Minibinder design against a bacterial HTH-type transcriptional regulator

The target was a bacterial transcriptional regulator of the helix-turn-helix (HTH) type. The site was mostly helical, combining a largely hydrophobic stretch near the C-terminus with an arginine-bearing helix and a short segment nearer the N-terminus.

Target sequence: MAKDAKDAKSVKNNAAQLPQLLAEVEQQFVELWGDMSSWWGVSRTMAEIHGLLYISGEALSAEEIQKRLGISRGNVSMNIRTLVEWGLVRRVRKRGDRREYFQSVTDVWEMFTVLAAQRKRREIDPVLRTLEQCRERLSVEALGQAAEDTKTRQRLERIENLLTFLRLLEQLAEKFITSQRGLQAAVQRLAET

The starting binder had 63 residues, arranged as two helices joined by a loop.

Starting sequence: SEQEEADQAVADESNVRLAAYLFSPTGDDGDERRIRAAAWKDLLDYPAENEPALRRWLARVNQ

Here is the predicted structure of the unmutated complex.
Amino acid sequence: MAKDAKDAKSVKNNAAQLPQLLAEVEQQFVELWGDMSSWWGVSRTMAEIHGLLYISGEALSAEEIQKRLGISRGNVSMNIRTLVEWGLVRRVRKRGDRREYFQSVTDVWEMFTVLAAQRKRREIDPVLRTLEQCRERLSVEALGQAAEDTKTRQRLERIENLLTFLRLLEQLAEKFITSQRGLQAAVQRLAET
Amino acid sequence: SEQEEADQAVADESNVRLAAYLFSPTGDDGDERRIRAAAWKDLLDYPAENEPALRRWLARVNQ
Repeated sequence: MAKDAKDAKSVKNNAAQLPQLLAEVEQQFVELWGDMSSWWGVSRTMAEIHGLLYISGEALSAEEIQKRLGISRGNVSMNIRTLVEWGLVRRVRKRGDRREYFQSVTDVWEMFTVLAAQRKRREIDPVLRTLEQCRERLSVEALGQAAEDTKTRQRLERIENLLTFLRLLEQLAEKFITSQRGLQAAVQRLAET
Repeated sequence: SEQEEADQAVADESNVRLAAYLFSPTGDDGDERRIRAAAWKDLLDYPAENEPALRRWLARVNQ
């Protein structure tokens, strides 16, 4: 009797409180997504905006994002611009409404593909660019006859060896990231170990 | 062909290590840095040991 009444009350309370429950789940999801921002190398605010748009499932205006997250307009504007630029968020217009709305990409693997691509651009591409700059500074075009110095040629050879290898890695990463099924297969195999 | 299948298997194995790195944590916590460093080492070691197969694979898929 008391156990059965407790179970029935719990079920009724959840159903009667559905709007509040949905708001609490949204807040919990957005908080989680923000906590994970270091996994993607993005700001906490950018992750929260993306998480809100994802869990909402609807297009939201910048004003709605401001109100739900309690953040400034400048913060929303700056972060949403980046999210649109990366392809995680799309601009949407609703008929009869002049405001811009924003909607998240919904395919989880597409989202993770974009995040992996940004991770590669942030962490691999700058290494290649720096090494290419070092090579240029030791080139015949930069140094003329001084490029024939033995120490200069030795350092250039070591830089070129690194570039040859890291360009292989960069090409492998590019093919992997642009292969929609490759990401899923690799993650699945990784989970099996 | 047998060579193409073998090269594909090497590329698939390299992709597992690449996925492990690309989805490793980026934070400064000691545990996070250890996970990332291990994934980075694996990402470098496997292609270094299998470079000819990976270069053949790349040449083939770029056609």

All structures and outcomes here were computed, and none was confirmed by experiment. Each round mutated the best design so far, called the parent, and was compared with it.

Round 1 made E32L and A48Y in the binder's second helix. Glu32 had grazed the target's Ser38, and Ala48 had rested against its Phe165. The variant was predicted to underperform the parent by far, and was dropped. No reliable pose emerged. Tyrosine may have been too bulky beside Phe165, but the two mutations were not separated.

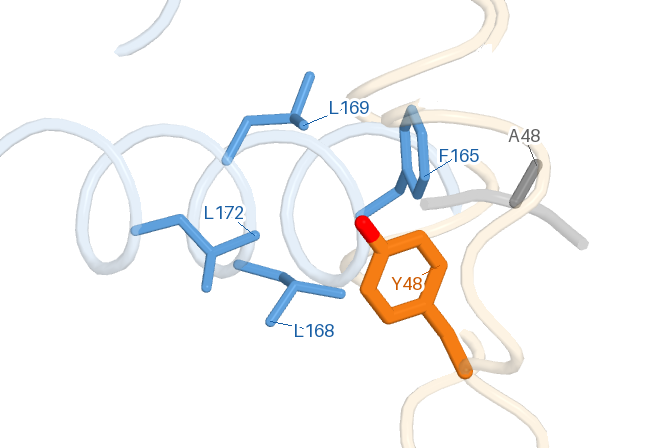
A48Y overlaid on the parent's pose near Phe165, Leu168, Leu169 and Leu172, with the old side chain gray, the new one orange and target residues blue. The close-ups each come from a single predicted structure, whose polar contacts are dashed; the text follows the consensus of the predictions, so the two can differ.

Round 2 examined P25A and L54D. Pro25, in the loop, had lain against the target's Trp39, and Leu54 against its Leu172. Predicted binding was greatly diminished, and the parent stayed. The model could not place the variant with confidence. Burying a carboxylate against leucine is usually costly, though losing the loop's rigid proline may also have mattered.

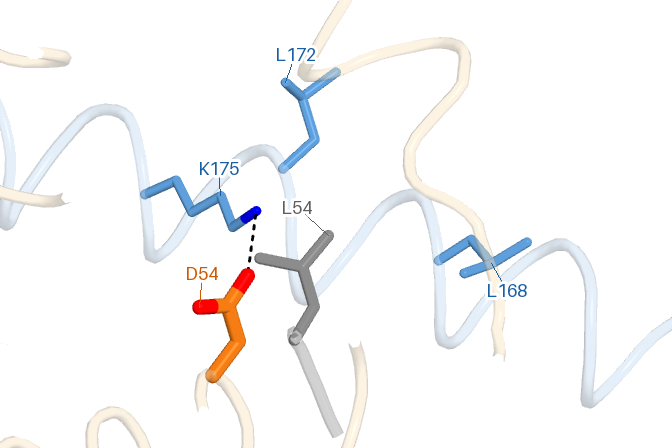
L54D with the target's Leu168, Leu172 and Lys175.

Round 3 tried Q3E near the start of the first helix, where Gln3 had no lasting target contact. The modelled association was about as strong as the parent's, and the mutation was not kept. Glu3 also stayed clear of the target, which probably made its charge unimportant.

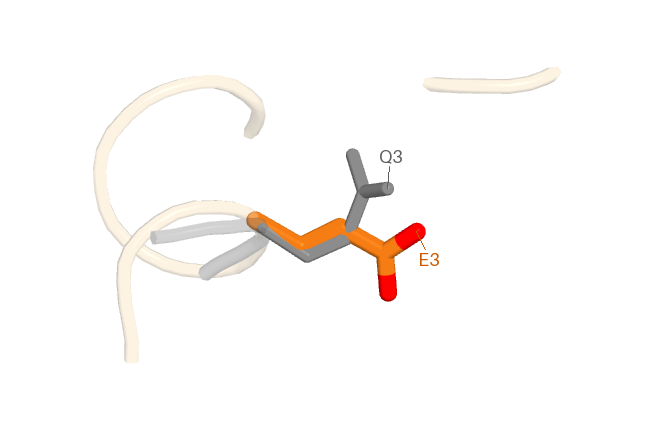
Q3E, with no target residue close enough to draw.

Round 4 introduced L18Q. Leu18, in the first helix, had packed against the target's Ala173 and Phe176. The result was a steep decline in predicted binding, so leucine stayed. The variant had no dependable pose. Glutamine is similar in size, which suggested that its polar amide was the problem on this nonpolar surface.

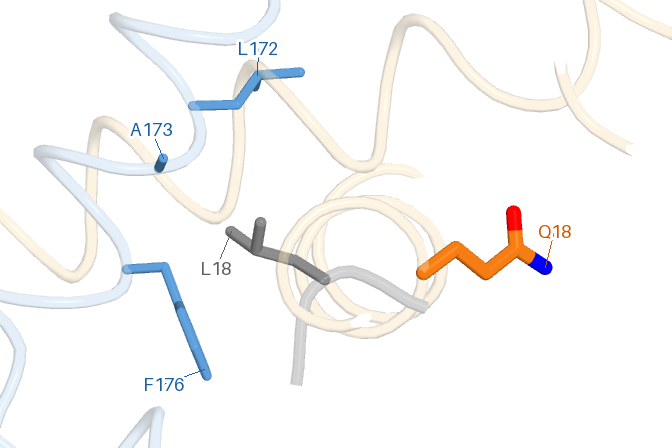
L18Q overlaid on the parent's pose near the target's Leu172, Ala173 and Phe176.

Round 5 made P47D in the second helix, where Pro47 had touched the target's Phe165 and Leu169. The mutation was predicted to improve binding, and the variant became the parent. Asp47 retained only Phe165, but the binder's Trp40 and Leu43 now reached Leu169, and its Phe23 reached the target's Ala116. The binder's Leu58 lost Leu172. Aspartate is an unlikely partner for this hydrophobic patch, so the benefit may have come from removing a proline and letting the helix settle.

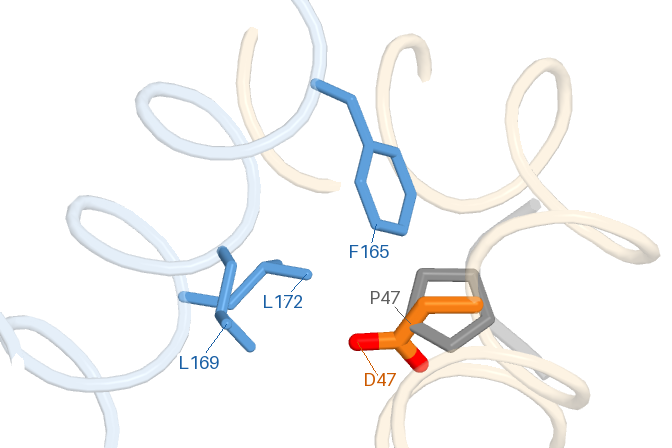
P47D with the target's Phe165, Leu169 and Leu172.

Round 6 considered L43I and R55K. Leu43 had packed against the target's Leu169, while Arg55 had lain along its Leu168 and hydrogen-bonded to its Thr164 backbone. The pair worsened predicted binding severely and was discarded. Both new residues kept their packing partners, but Lys55 lacked the hydrogen bond. Among other shifts, the binder's Thr26 lost its backbone pairing with the target's Ser38. Isoleucine, branched close to the backbone, may have unsettled the helix, though neither mutation was tested alone.

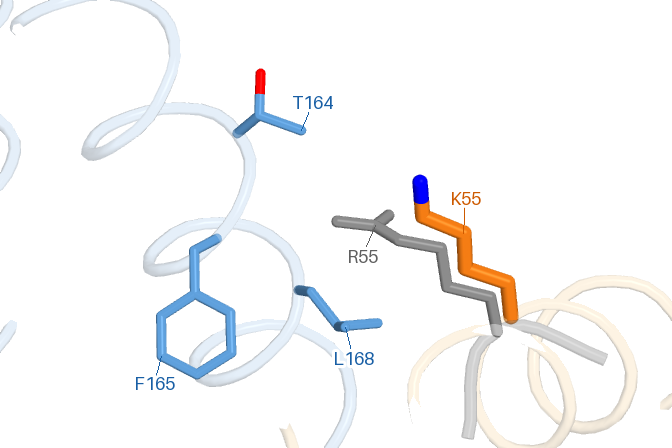
R55K with the target's Thr164, Phe165 and Leu168.

Round 7 assessed N15L and L18S. Asn15 and Leu18 had both touched the target's Phe176, and Leu18 also its Ala173. The variant was computed to fall far short of the parent and was set aside. Its position on the target was uncertain. Given round 4, another polar residue at 18 could have been enough to explain this.

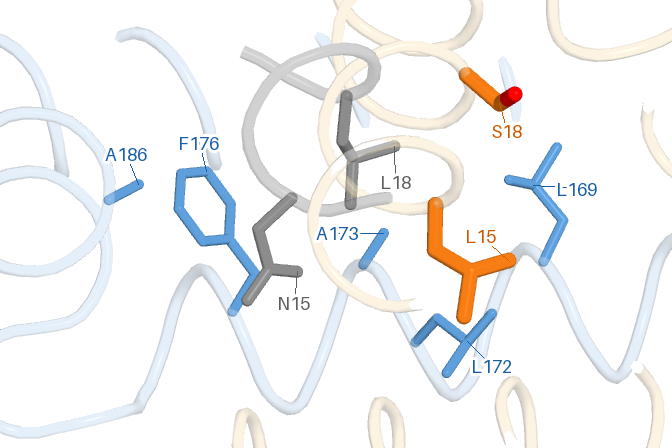
L18S and N15L overlaid on the parent's pose near the target's Leu172, Ala173 and Phe176.

Round 8 examined S24D and E51M. Ser24, in the loop, had hydrogen-bonded to the target's Arg119 through both backbone and side chain, and Glu51 had lain against its Leu168. Predicted binding was sharply reduced, and neither mutation was kept. No convincing pose was found. Aspartate might seem a natural partner for arginine, but serine's geometry may have mattered more than charge. E51M could equally have been responsible.

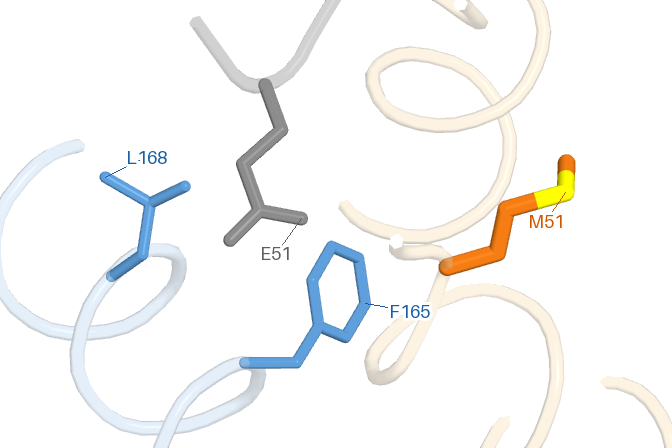
E51M overlaid on the parent's pose near the target's Phe165 and Leu168.

Round 9 tried D12Q in the first helix, where Asp12 had only brushed the target's Arg189. The modelled association was far weaker than the parent's, so aspartate stayed. The variant could not be placed reliably. So slight a contact did not explain the result, although a negative charge near Arg189 may have helped.

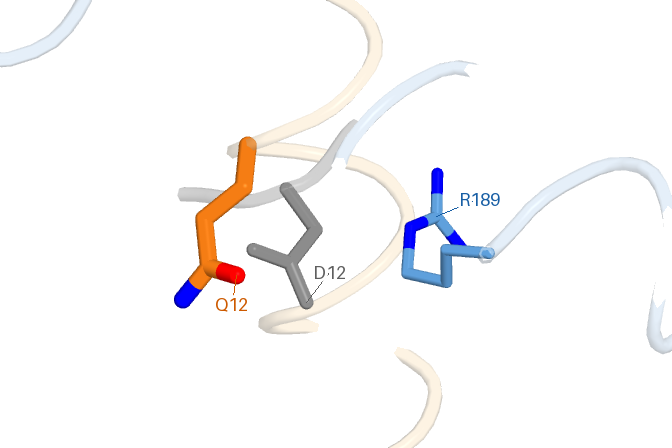
D12Q overlaid on the parent's pose near the target's Arg189.

Round 10 introduced E13L and L22I. Glu13 had formed a salt bridge with the target's Arg189. Leu22 had packed against its Arg119, Phe176 and Ile177, with a backbone hydrogen bond to Arg119. A large drop in predicted binding followed, and the parent stood. There was no trustworthy pose to inspect. Leucine cannot form a salt bridge and isoleucine may have fitted poorly at 22, so either could have contributed.

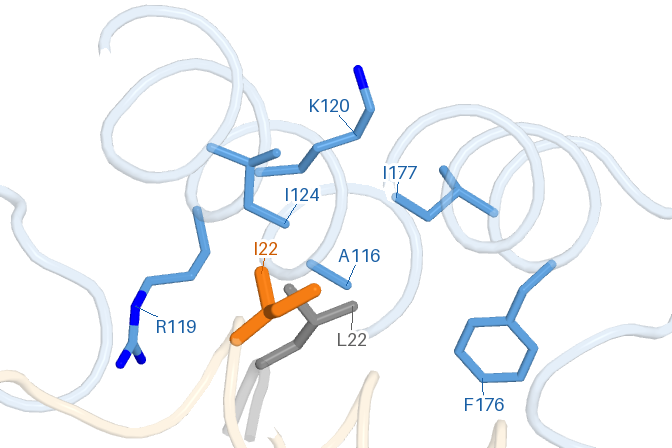
L22I overlaid on the parent's pose near the target's Ala116, Arg119, Lys120, Phe176 and Ile177.

Round 11 made A19R and A48L. Ala19 had sat against the target's Phe176, and Ala48 against its Phe165. The mutations were predicted to impair binding badly and were dropped. The model settled on no clear pose. Both replaced a methyl group with a much larger side chain beside an aromatic ring, so crowding was plausible, as in round 1.

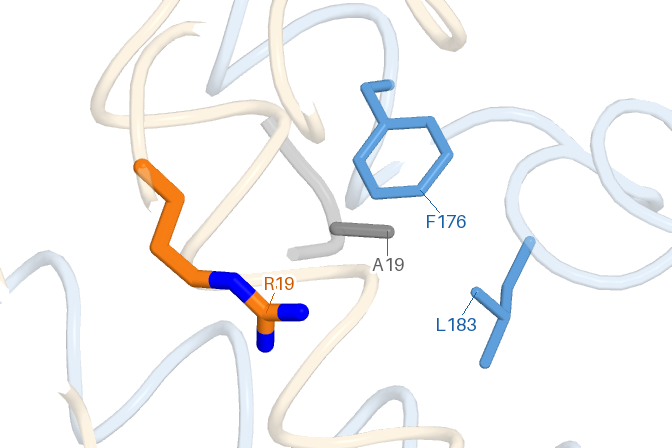
A19R overlaid on the parent's pose near the target's Phe176 and Leu183.

Round 12 considered S14V and N15F. Ser14 had scarcely reached the target's Leu172, and Asn15 had touched its Phe176. The pair improved predicted binding and was carried forward. Val14 packed against Leu172, as did the binder's Leu18 now, and Phe15 spread over the target's Lys175, Phe176 and Gly182. Some contacts of binder residues 21 to 23 were lost. Covering more nonpolar surface probably helped, though neither mutation could be credited alone.

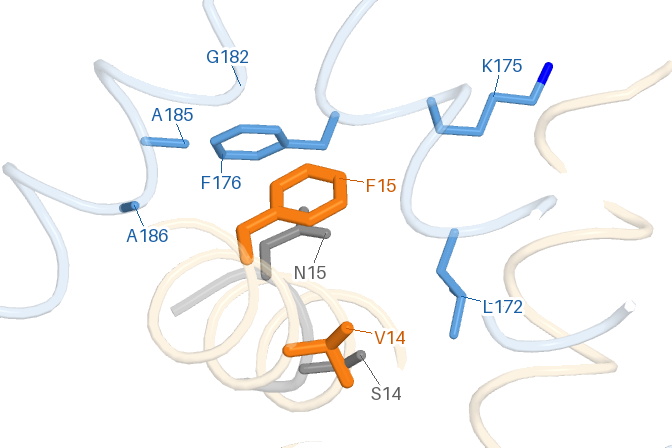
N15F and S14V with the target's Leu172, Lys175, Phe176 and Gly182.

Round 13 assessed F15D and R55K. Phe15 had covered the target's Lys175, Phe176 and Gly182, and Arg55 had engaged its Thr164 backbone and Leu168. The variant was predicted to perform much like the parent, which was retained. Asp15 touched only Phe176 and Lys55 just grazed Leu168, while the binder's Ala20, Tyr21 and Leu22 recovered contacts, perhaps in compensation. Neither Phe15 nor Arg55 therefore looked essential. This pointed tentatively to Val14 in round 12 and to L43I in round 6.

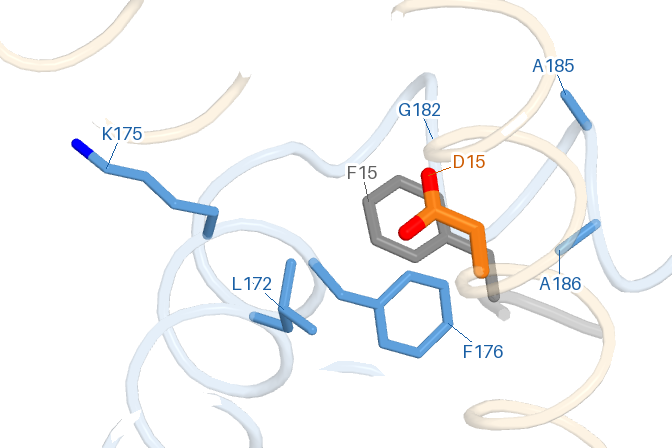
F15D with the target's Lys175, Phe176 and Gly182.

Round 14 examined R33E and D47I in the second helix. Arg33 had no lasting target contact, and Asp47 by then only skimmed the target's Leu169 and Leu172. Predicted binding was enhanced, and the variant became the parent. Glu33 made no steady contact either, whereas Ile47 nestled among the target's Phe165, Leu168, Leu169 and Leu172. Filling that hydrophobic patch without a proline was the likelier cause, although an effect of the charge reversal at 33 was not excluded.

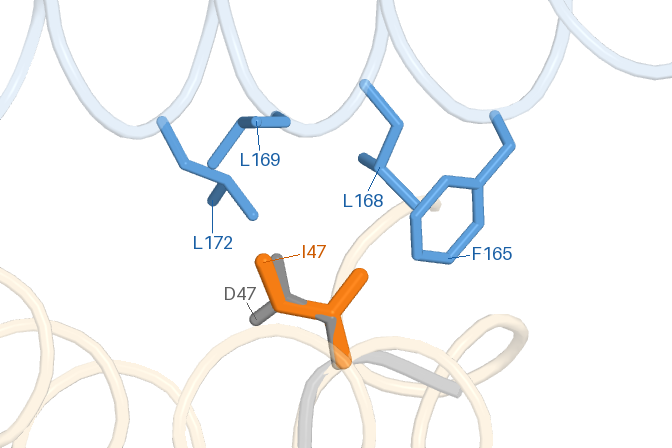
D47I with the target's Phe165, Leu168, Leu169 and Leu172.

Round 15 tried L44V and I47R. Leu44 had touched the target's Phe165, and Ile47 its Phe165, Leu168, Leu169 and Leu172. The modelled association was weaker than the parent's, and both were discarded. Val44 still met Phe165, but Arg47 missed Leu172, and the binder's Ala48 lost Phe165. Arginine's long stem could probably replace only part of isoleucine's packing, and valine's poorer helix propensity may have added to the cost.

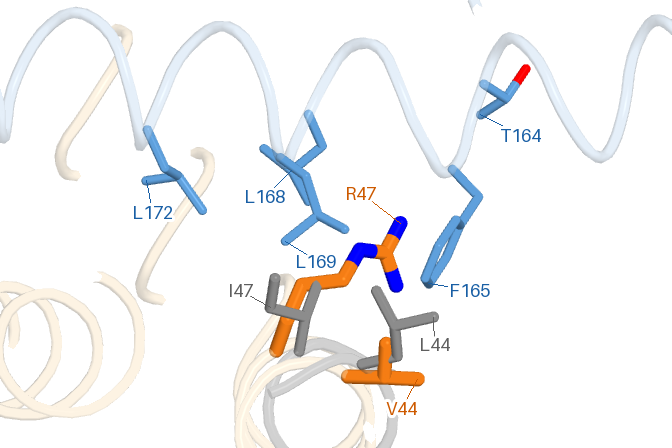
I47R and L44V with the target's Phe165, Leu168, Leu169 and Leu172.

Round 16 introduced R17F and D42S, one in each helix. Neither Arg17 nor Asp42 had a steady target contact. There was no appreciable shift in predicted binding, and the parent stayed. Phe17 and Ser42 also remained out of contact, so the new aromatic ring apparently had no target surface to cover.

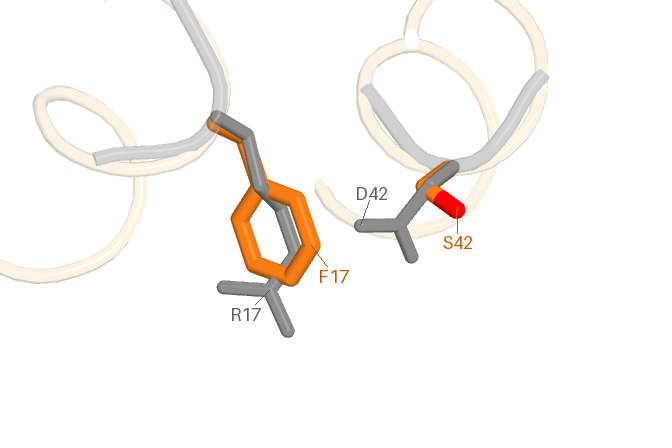
R17F and D42S, with no target residue close enough to draw.

Round 17 made E13D and Y21E. Glu13 had formed the salt bridge with the target's Arg189, and Tyr21 had lightly touched its Arg119 and Glu123. The pair was predicted to impair binding greatly and was not kept. Asp13 preserved the salt bridge. Glu21 made a backbone hydrogen bond to Arg119 but brought its negative charge close to Glu123. That repulsion was the likelier cause, though it was not isolated.

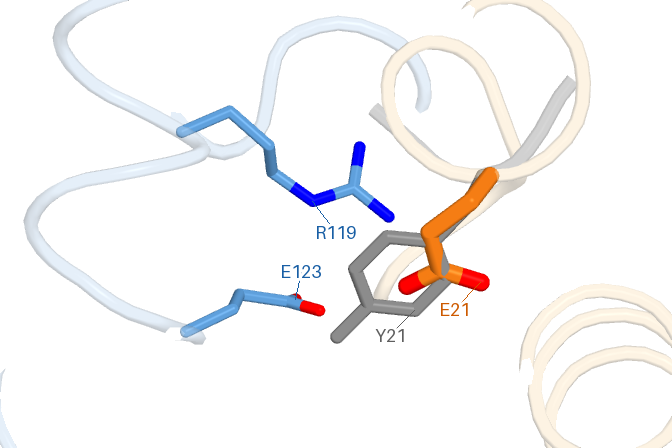
Y21E with the target's Arg119 and Glu123.

Round 18 considered Q3E on the current parent, where Gln3 still had no lasting target contact. The mutation left predicted binding essentially unchanged and was not adopted. Glu3 again stayed away from the interface, which probably explained the result.

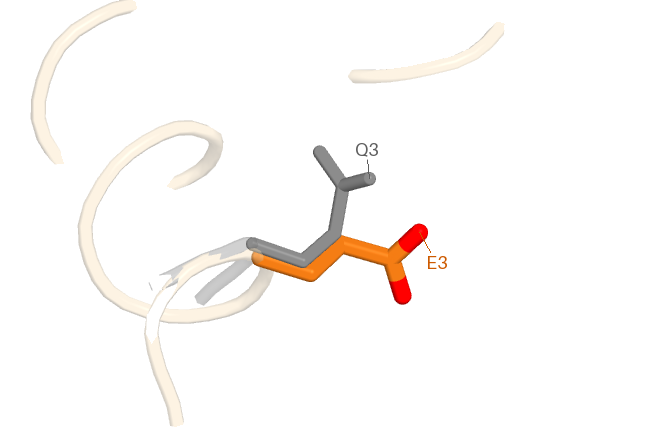
Q3E, with no target residue near enough to show.

The best design overall came from round 14. It differed from the start by S14V, N15F, R33E and P47I, the last reached by way of aspartate. It was predicted to bind far better than the start, with a confidently modelled interface.

Final sequence: SEQEEADQAVADEVFVRLAAYLFSPTGDDGDEERIRAAAWKDLLDYIAENEPALRRWLARVNQ

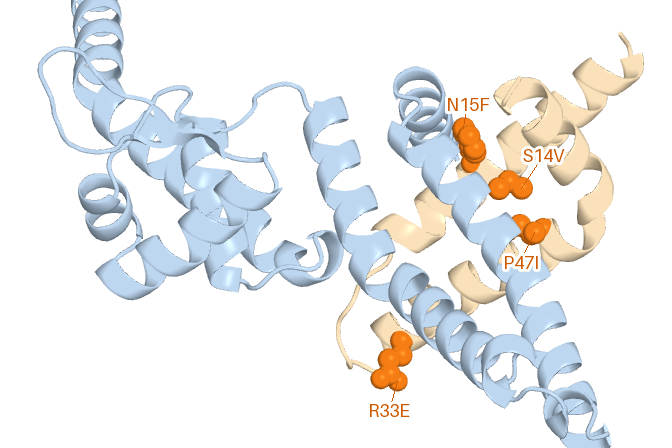
The final complex, with the target pale blue, the binder pale orange and the side chains that differ from the start as orange spheres.

The predictions favored hydrophobic cover from both binder helices over the target surface running from Phe165 to Phe176. On the first helix, that meant leucine at 18 and probably valine at 14, with phenylalanine at 15 suitable but replaceable. The binder's Leu22 and Phe23 extended the packing to the target's Ala116. On the second, isoleucine was the favored residue at 47, supported by Leu43, Leu44 and Leu54. Small alanines appeared to suit 19 and 48, although larger residues were tried there only in pairs.

The favored designs also kept their polar anchors: the binder's Asp12 and Glu13 near the target's Arg189, its Ser24 on Arg119, and its Thr26 paired with the target's Ser38. The predictions argued against polar residues at 18, proline at 47 and glutamine at 12. Less certainly, they disfavored a charge at 54, arginine at 47, isoleucine at 43 and an acid at 21 facing the target's Glu123. The mutations tried at binder positions 3, 17 and 42 made little predicted difference.